# Reading a Helical Binder Against a STAS Domain

The target is a STAS domain-containing protein from Gammaproteobacteria. The surface covered by the binder is largely greasy and aromatic, built from helices and the loops beside them, with a few polar groups among the bulky side chains. The binder is a 66-residue minibinder that lays two helices across it. Everything here, structures and outcomes alike, is computed; nothing has been measured at the bench.

Target sequence: MTVSISQTADFQVFGFSKDLTIFNVHDCLEQLQPVLEKKPEKVLLDLSEIEDIDTAGLQLVWWLVLQLQQQGMAKVTGADNGVVQRLLDIYQFEFPDNLE

Starting binder sequence: MSREKREELYRHYEKFITSLEAEAEEIRKNPGPGESKEELREKLSKILRESLDFFERYIKAIAEES

Predicted structure:
């Protein structure tokens, strides 16, 4: 399982682990769809456990941030993960509400 | 069959992503003469930001074939 859905007192949490690549971005989105339909107001996207990511994975995370920020708060944590950061360096890209 | 159409959409998306990564790497490793760090960053990040339109069309197309 590469995506987990959990809840803290304040945040809906989407945790991404192991692979987030072209081979599974659709499956991840399908798993998230029921929660996204509830229009959560505070979401944390956690990338700290990703072991492999490609541009499709990055697009999914960025797309999710844009969708969720239309109706509330969405923040990305764990983007300093080495495999994620290497990909961000290729595009010179930073997620807009990283923890900091 | 909708399975065949989904596989075709997947292959098309995969080719797009592979091409995008190659373009970004080439630009990053071979910046233009006199190009500032800010100009390079904007060019590279724009590639990713604009690619999202293709991602969105892909996920909509896949959802319609389910």
């Amino acid at each position: 399982m590469t995506v987990s859905i959990s809840q803290t007192a304040d945040f809906q949490v989407f945790g991404f682990s192991k692979d987030l690549t072209i081979f599974n971005v659709h499956d991840c989105l399908e798993q998230l769809q029921p929660v996204l339909e509830k229009k959560p107001e505070k979401v944390l996207l956690d990338l700290s456990e990703i072991e492999d990511i490609d541009t499709a994975g990055l697009q999914l995370v960025w797309w999710l941030v844009l969708q969720l920020q239309q109706q509330g708060m969405a923040k990305v944590t764990g983007a300093d993960n080495g495999v994620v950061q290497r990909l961000l360096d290729i595009y010179q890209f930073e997620f807009p509400d990283n923890l900091e | 069959m909708s399975r065949e159409k989904r596989e075709e959409l997947y292959r098309h998306y995969e080719k797009f992503i592979t091409s995008l990564e190659a373009e970004a790497e080439e630009i990053r490793k071979n910046p233009g003469p006199g190009e500032s760090k800010e100009e390079l960053r904007e060019k590279l990040s724009k590639i990713l930001r604009e690619s999202l339109d293709f991602f969105e069309r892909y996920i909509k197309a896949i959802a319609e074939e389910s």

In the starting model, helix 1 of the binder runs past target residues Ile22, Phe23, Thr55 and Ile90. Helix 2 covers Leu58, Gln59, Trp62, Trp63, Tyr91 and Phe93. Each step below tests one or more swaps on the working design, meaning the best design so far. A swap is carried forward only if the prediction improves.

## Step 1: Y13K, L48S and I59W

Problem: Can the Y13K, L48S, I59W variant out-bind the working design?

Solution: No, it is predicted to fall far short, and the working design stays. Before the swaps, Tyr13 on helix 1 touches target Ile22 and Ala56 and hydrogen-bonds to Gln59. On helix 2, Leu48 covers Leu58, Tyr91 and Phe93, while Ile59 meets Leu29 and Trp63. The variant's placement is too uncertain for its new contacts to be read. Putting a charge at 13 and a small polar group at 48, both beside greasy residues, may contribute.

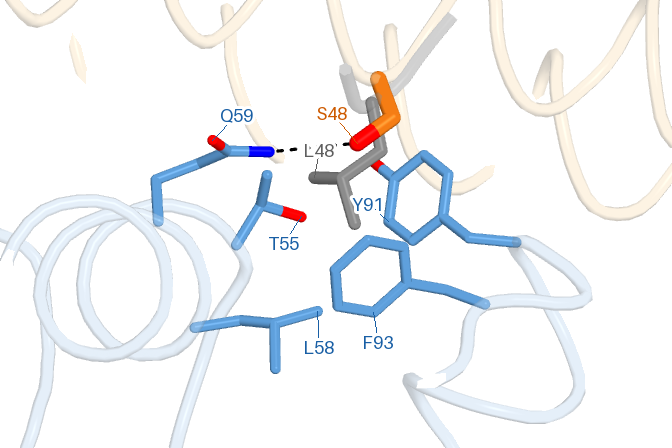
Close-up of L48S, old side chain gray and new one orange, with target residues Thr55, Leu58, Gln59, Tyr91 and Phe93 in blue. In every panel, a dashed line is a polar contact in that particular model; the text counts only contacts that most of the models share.

## Step 2: L20Q, A24P and E25D

Problem: Identify the impact of L20Q, A24P and E25D on the binding strength of this binder.

Solution: Predicted binding strength decreases by a wide margin; the working design is kept. All three positions lie on helix 1. Gln20 keeps only a marginal touch on target Tyr91, Pro24 reaches Ile90 as well as Tyr91, and Asp25 stays against Ile90. On helix 2, the backbone hydrogen bond between Ser45 and Tyr91 disappears. Proline is a poor fit within a helix, which may matter here, but the three swaps can't be separated.

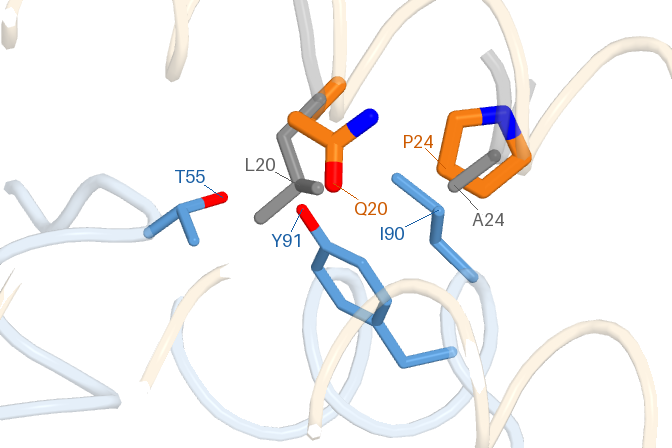
Close-up of A24P and L20Q, with target residues Thr55, Ile90 and Tyr91 drawn.

## Step 3: E21R, E25P and L44F

Problem: Claim: the E21R, E25P, L44F variant is a better binder than the working design. Agree or disagree?

Solution: Disagree; it is predicted to bind far worse, so the working design stands. Glu21 on helix 1 starts with hydrogen bonds to target Thr55, at both its side chain and its backbone. Nearby Glu25 rests on Ile90, and Leu44 on helix 2 covers Tyr91 and Gln92. The model can't settle the variant's pose, so the new contacts stay unknown. Reversing the charge at 21 plausibly disturbs the Thr55 bonds.

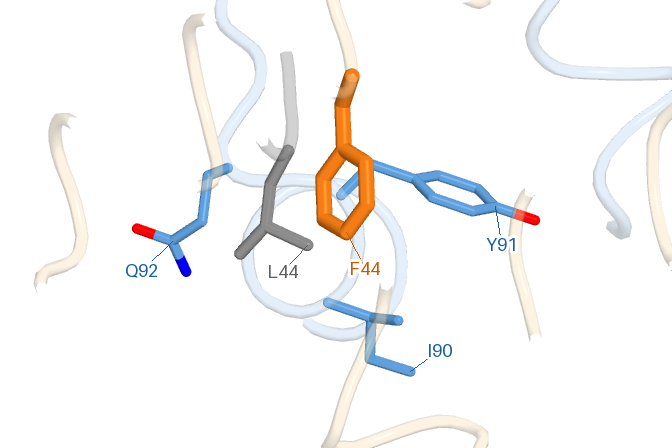
Close-up of L44F, with target residues Ile90, Tyr91 and Gln92 drawn.

## Step 4: I17D, R41H and L44F

Problem: Does the I17D, R41H, L44F trio reduce the binder's affinity for the target?

Solution: Yes, the model expects a large reduction, and the working design is unchanged. Ile17 on helix 1 originally sits against target Thr55. On helix 2, Arg41 lies along Gln92 and Leu44 covers Tyr91 and Gln92. Again the predicted pose is too unsure to show what replaces these contacts. Asp17 swaps a greasy side chain for a charged one, a likely cost, though the blame can't be assigned.

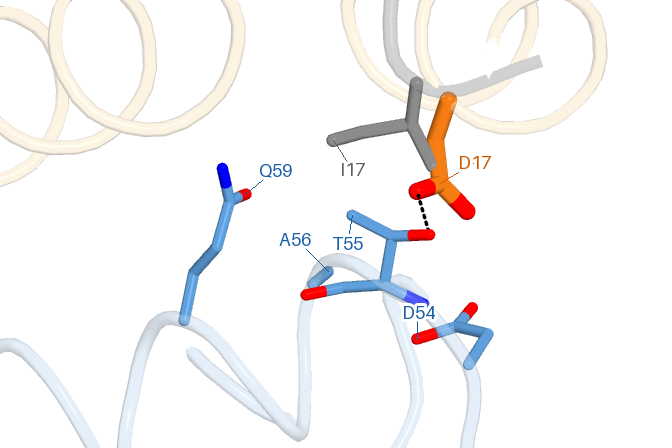
Close-up of I17D, with target residues Asp54, Thr55, Ala56 and Gln59 drawn.

## Step 5: Y10Q, L20F and L44H

Problem: Would you be so kind as to tell me whether the Y10Q, L20F, L44H variant binds the target more tightly or more loosely than the working design does?

Solution: Much more loosely, by prediction, so the working design remains. On helix 1, Tyr10 gives up its packing on target Ile22 and Phe23; Gln10 hydrogen-bonds to the backbone of Ile22 instead. Phe20 only grazes Tyr91. On helix 2, His44 still covers Tyr91 and Gln92 and adds a bond to the backbone of Ile90, yet the Ser45 backbone bond to Tyr91 is lost. Trading tyrosine's broad ring for a polar chain may cost more than the new bonds return.

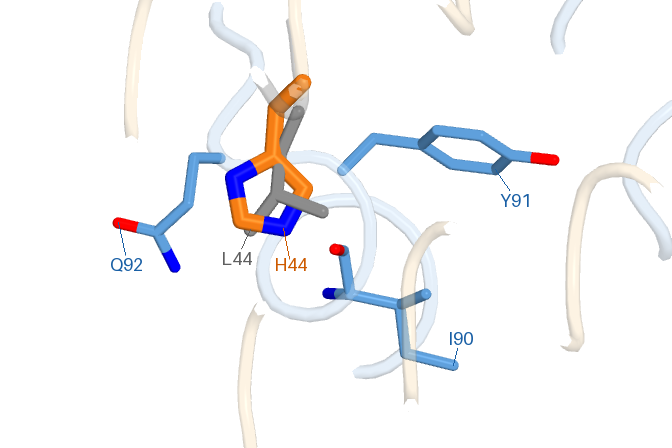
Close-up of L44H, with target residues Ile90, Tyr91 and Gln92 drawn.

## Step 6: R41Q, R49K and F55L

Problem: Judge the R41Q, R49K, F55L variant: does binding to the target drop?

Solution: Yes, it drops sharply in the prediction; the working design holds. All three residues are on helix 2. Gln41 still lies on target Gln92, and Lys49 picks up Trp62. Phe55 originally touches Gln59, Leu60 and Trp63, whereas Leu55 keeps only Gln59. Losing an aromatic ring beside Trp63 is a reasonable suspect, though this group of swaps doesn't prove it.

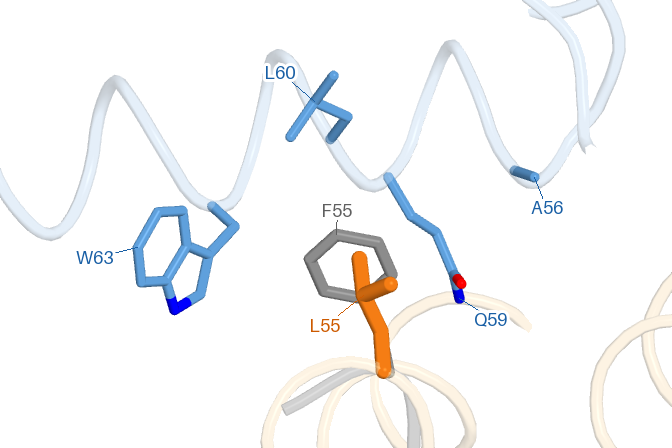
Close-up of F55L, with target residues Ala56, Gln59, Leu60 and Trp63 drawn.

## Step 7: A24I, E25W and R41H

Problem: Can the A24I, E25W, R41H variant out-bind the working design?

Solution: No, it is predicted to fall far short, and the working design stays. On helix 1, Ile24 keeps target Tyr91, but Trp25 finds no steady partner where Glu25 had Ile90. On helix 2, His41 hydrogen-bonds to the backbone of Gln92 in place of arginine's packing. The Ser45 backbone bond to Tyr91 is missing. A large greasy tryptophan left without a partner may be a liability, but the swaps remain entangled.

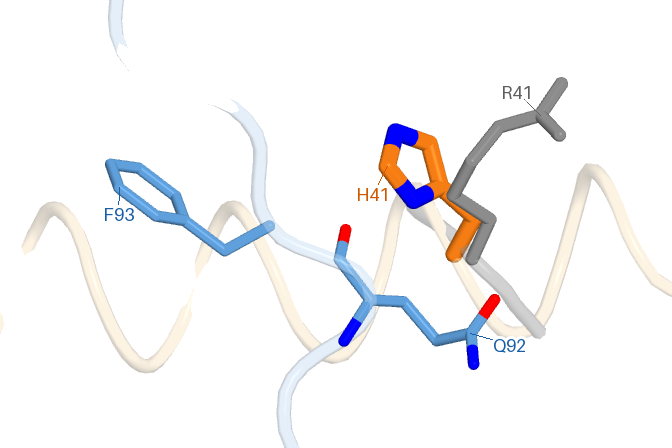
Close-up of R41H, with target residues Gln92 and Phe93 drawn.

## Step 8: L48F

Problem: Identify the impact of L48F on the binding strength of this binder.

Solution: Predicted binding strength increases, and this variant becomes the working design. Leu48, midway along helix 2, touches target Leu58, Tyr91 and Phe93. Phe48 keeps all three and adds Gln59 and Trp62, while neighboring Arg49 gains Phe93. The larger aromatic side chain probably suits this ring-rich part of the target.

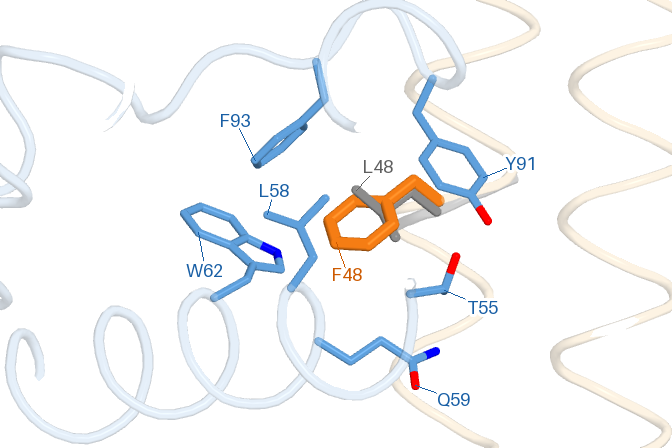
Close-up of L48F, with target residues Thr55, Leu58, Gln59, Trp62, Tyr91 and Phe93 drawn.

## Step 9: F55Y

Problem: Claim: the F55Y variant is a better binder than the working design. Agree or disagree?

Solution: Disagree; it is predicted to bind worse, so Phe55 stays. Both side chains, on helix 2, touch the same target residues: Gln59, Leu60 and Trp63. The contacts therefore don't explain the loss. Tyrosine's extra polar hydroxyl may be unwelcome in greasy surroundings.

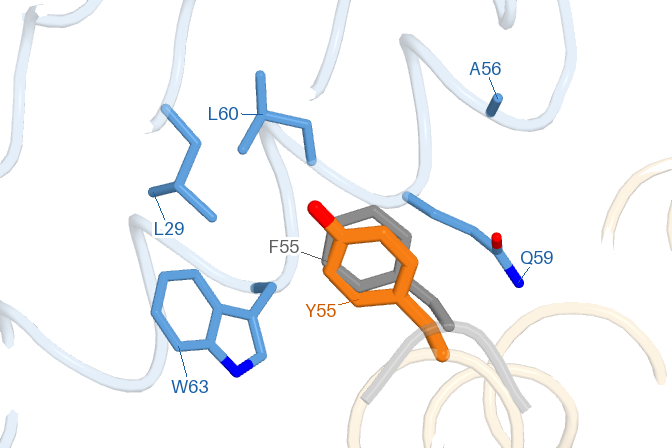
Close-up of F55Y, with target residues Leu29, Ala56, Gln59, Leu60 and Trp63 drawn.

## Step 10: F55L

Problem: Does F55L, tested alone, reduce the binder's affinity for the target?

Solution: Yes, the predicted reduction is large, and the working design keeps Phe55. Leu55 still meets target Gln59 and Trp63 but loses Leu60. Leucine is greasy but smaller and has no ring, so size and aromaticity both seem to count here. With no other swap present, this loss belongs to position 55.

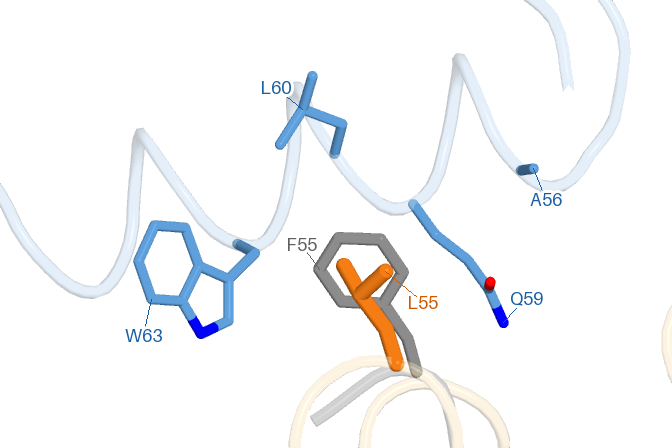
Close-up of F55L, with target residues Ala56, Gln59, Leu60 and Trp63 drawn.

## Step 11: L20R

Problem: Would you be so kind as to tell me whether the L20R variant binds the target more tightly or more loosely than the working design does?

Solution: Far more loosely, the model says, so Leu20 remains. Leu20 on helix 1 sits against target Tyr91; Arg20 makes only a passing touch. On helix 2, both Ser51 hydrogen bonds to Gln59 vanish, while the backbone of Phe48 gains one. A charged side chain is probably a poor replacement for a greasy one here.

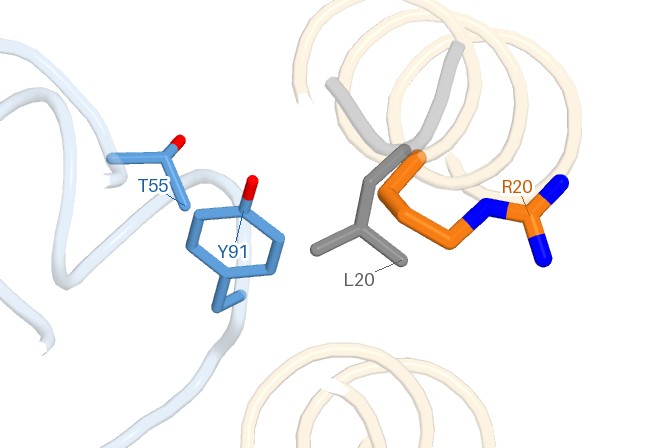
Close-up of L20R, with target residues Thr55 and Tyr91 drawn.

## Step 12: R28H, F55S and I62V

Problem: Judge the R28H, F55S, I62V variant: does binding to the target drop?

Solution: Yes, a steep drop is predicted, and the working design is untouched. On helix 1, His28 keeps target Ile90 and adds a hydrogen bond to its backbone. On helix 2, Val62 keeps His26 and gains Leu29, but Ser55 holds only Gln59, losing Leu60 and Trp63. Serine is small and polar, so it is the likeliest weak point, though the trio was tested together.

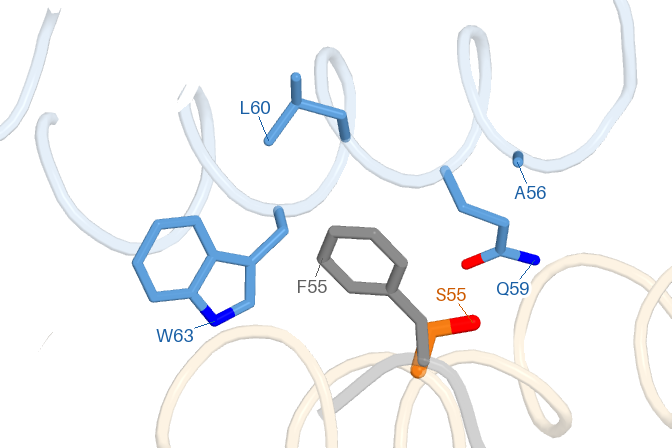
Close-up of F55S, with target residues Ala56, Gln59, Leu60 and Trp63 drawn.

## Step 13: R49K

Problem: Can the R49K variant out-bind the working design?

Solution: No, the prediction is a tie, so Arg49 is retained. On helix 2, arginine and lysine both lie against target Phe93. They share a positive charge and a long chain, which probably makes them interchangeable here.

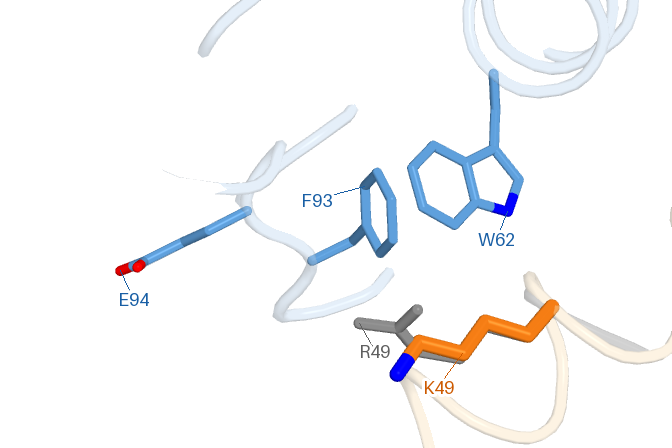
Close-up of R49K, with target residues Trp62, Phe93 and Glu94 drawn.

## Step 14: L20H, S45A and I62F

Problem: Identify the impact of L20H, S45A and I62F on the binding strength of this binder.

Solution: Predicted binding strength decreases greatly; the working design stays. His20 on helix 1 barely reaches target Tyr91. On helix 2, Ala45 loses the backbone bond to Tyr91, while Phe62 still covers His26. Ser51's backbone bond to Gln59 also goes. Histidine is more polar than leucine, a possible cost at 20, but no single swap can be blamed.

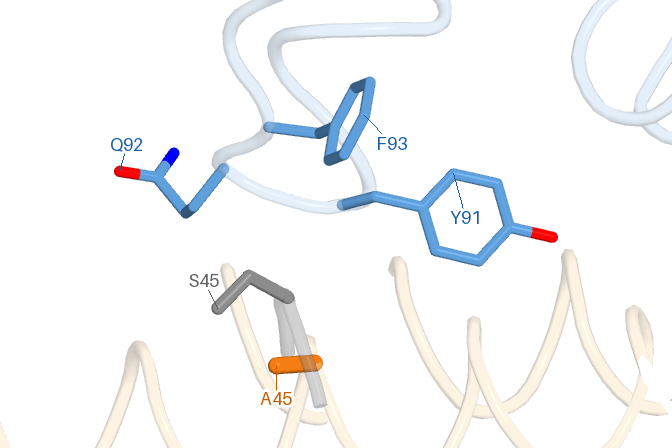
Close-up of S45A, with target residues Tyr91, Gln92 and Phe93 drawn.

## Step 15: L52M

Problem: Claim: the L52M variant is a better binder than the working design. Agree or disagree?

Solution: Disagree; it is predicted to be about equal, so Leu52 stays for now. On helix 2, leucine and methionine both touch target Gln59, Trp62 and Trp63. Both are greasy and of similar size, which fits the tie, even though Arg49 loses Phe93 and Glu56 loses a hydrogen bond to Trp63.

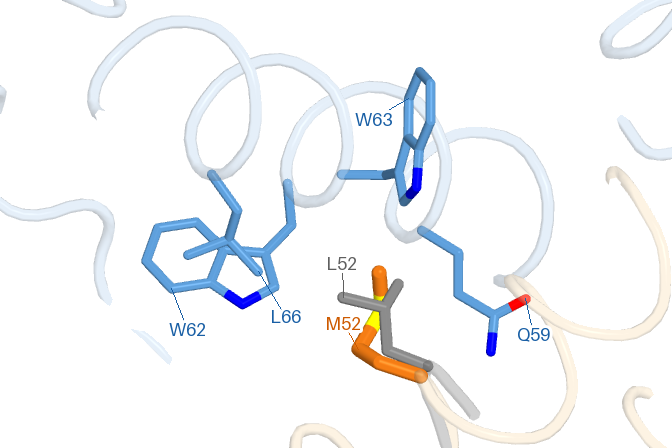
Close-up of L52M, with target residues Gln59, Trp62, Trp63 and Leu66 drawn.

## Step 16: L52M, Y58F and I59L

Problem: Does the L52M, Y58F, I59L trio reduce the binder's affinity for the target?

Solution: No, it is predicted to raise it, and this variant becomes the working design. All three positions are on helix 2. Met52 and Leu59 keep the target contacts of the residues they replace: Gln59, Trp62 and Trp63 for one, Leu29 and Trp63 for the other. Tyr58 had no steady partner; Phe58 meets Ile22. Removing a polar hydroxyl may help there, but the trio shares the credit.

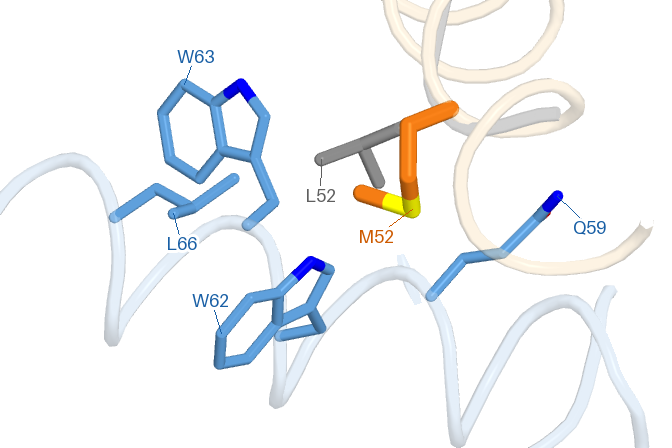
Close-up of L52M, with target residues Gln59, Trp62, Trp63 and Leu66 drawn.

## Step 17: E50D

Problem: Would you be so kind as to tell me whether the E50D variant binds the target more tightly or more loosely than the working design does?

Solution: Neither; it is predicted to bind about as well, and Glu50 is kept. This helix 2 residue has no steady target contact before or after. The swap also preserves the negative charge, so little change is unsurprising.

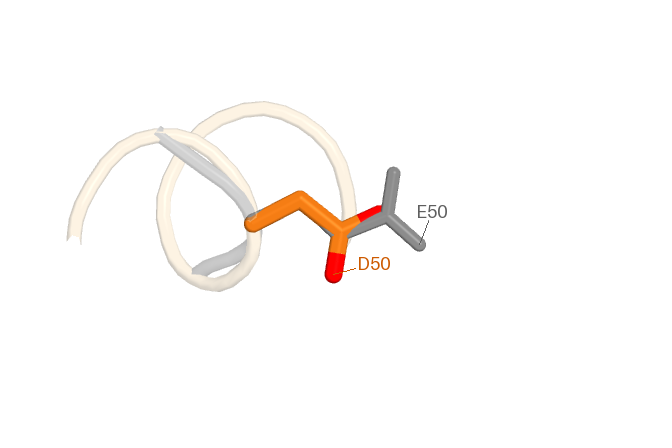
Close-up of E50D, with no target residue close enough to be drawn.

## Step 18: R41K, S45N and A63E

Problem: Judge the R41K, S45N, A63E variant: does binding to the target drop?

Solution: No, it holds steady in the prediction, and the working design is unchanged. All three sit on helix 2. Lys41 covers target Gln92 as arginine did. Asn45 keeps the backbone bond with Tyr91 and adds a side-chain bond to the backbone of Gln92. Glu63 only skims His26 and Leu29. The added bond brings no visible gain, and the contacts don't say why.

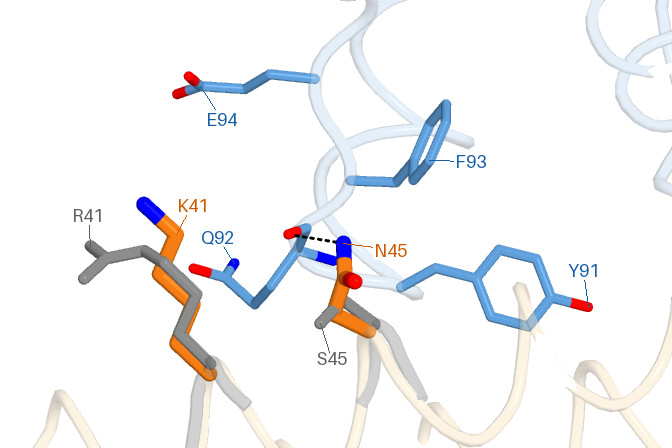
Close-up of S45N and R41K, with target residues Tyr91, Gln92, Phe93 and Glu94 drawn.

## Step 19: S45N

Problem: Can the S45N variant, on its own, out-bind the working design?

Solution: No, a tie is predicted, so Ser45 stays. Asn45 again keeps the backbone bond with target Tyr91 and adds one to the backbone of Gln92. An extra polar contact need not pay, perhaps because both partners must give up water to make it.

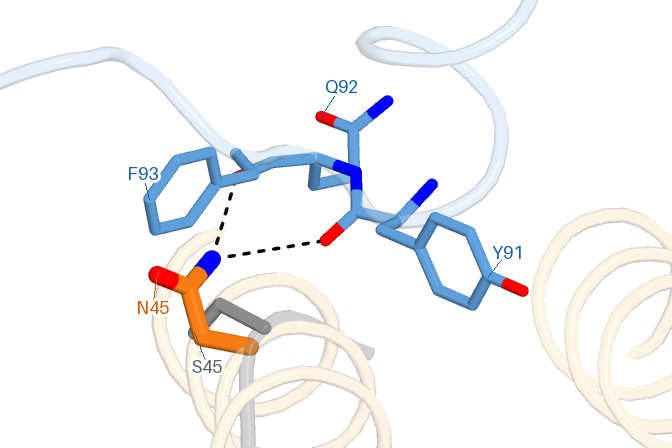
Close-up of S45N, with target residues Tyr91, Gln92 and Phe93 drawn.

## The final design

The best design overall is the one from step 16, carrying L48F, L52M, Y58F and I59L. It is predicted to bind far better than the starting design.

Final binder sequence: MSREKREELYRHYEKFITSLEAEAEEIRKNPGPGESKEELREKLSKIFRESMDFFERFLKAIAEES

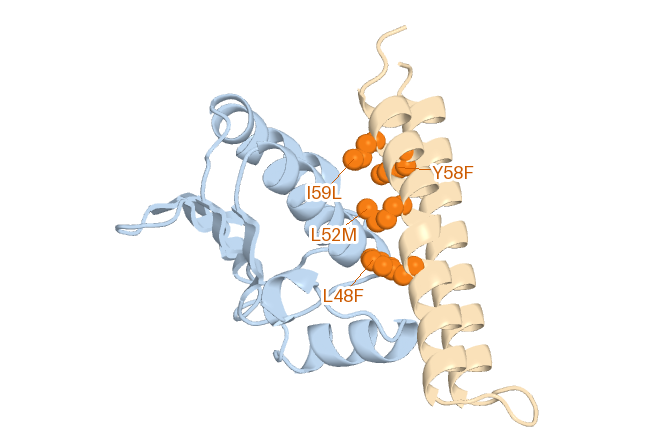
The whole final complex, target pale blue and binder pale orange, with the side chains that differ from the start shown as orange spheres.

## What this target wants from a binder

The predictions favor a greasy, aromatic stripe along helix 2. Position 48 wants phenylalanine, which improves on leucine against Leu58, Trp62, Tyr91 and Phe93 of the target. Position 55 also wants phenylalanine: tyrosine is worse and leucine far worse when tested alone. Position 52 accepts leucine or methionine against Trp62 and Trp63. Phe58 and Leu59 belong to a winning trio, and since L52M alone only tied, they probably matter, singly or together.

On helix 1, position 20 favors leucine near Tyr91; arginine there is strongly disfavored. Keeping Tyr10, Tyr13, Ile17 and Glu21 is prudent, because replacements appeared only in losing groups, though none was tested alone.

The edge is more forgiving. Arginine or lysine serves at 49, and lysine at 41 is tolerated alongside other swaps. Serine or asparagine works at 45, where both keep the backbone bond to Tyr91.

What to avoid, then, is charge at position 20 and anything smaller or more polar than phenylalanine at 55. Be wary, too, of counting hydrogen bonds as progress: several variants gained one without any predicted benefit.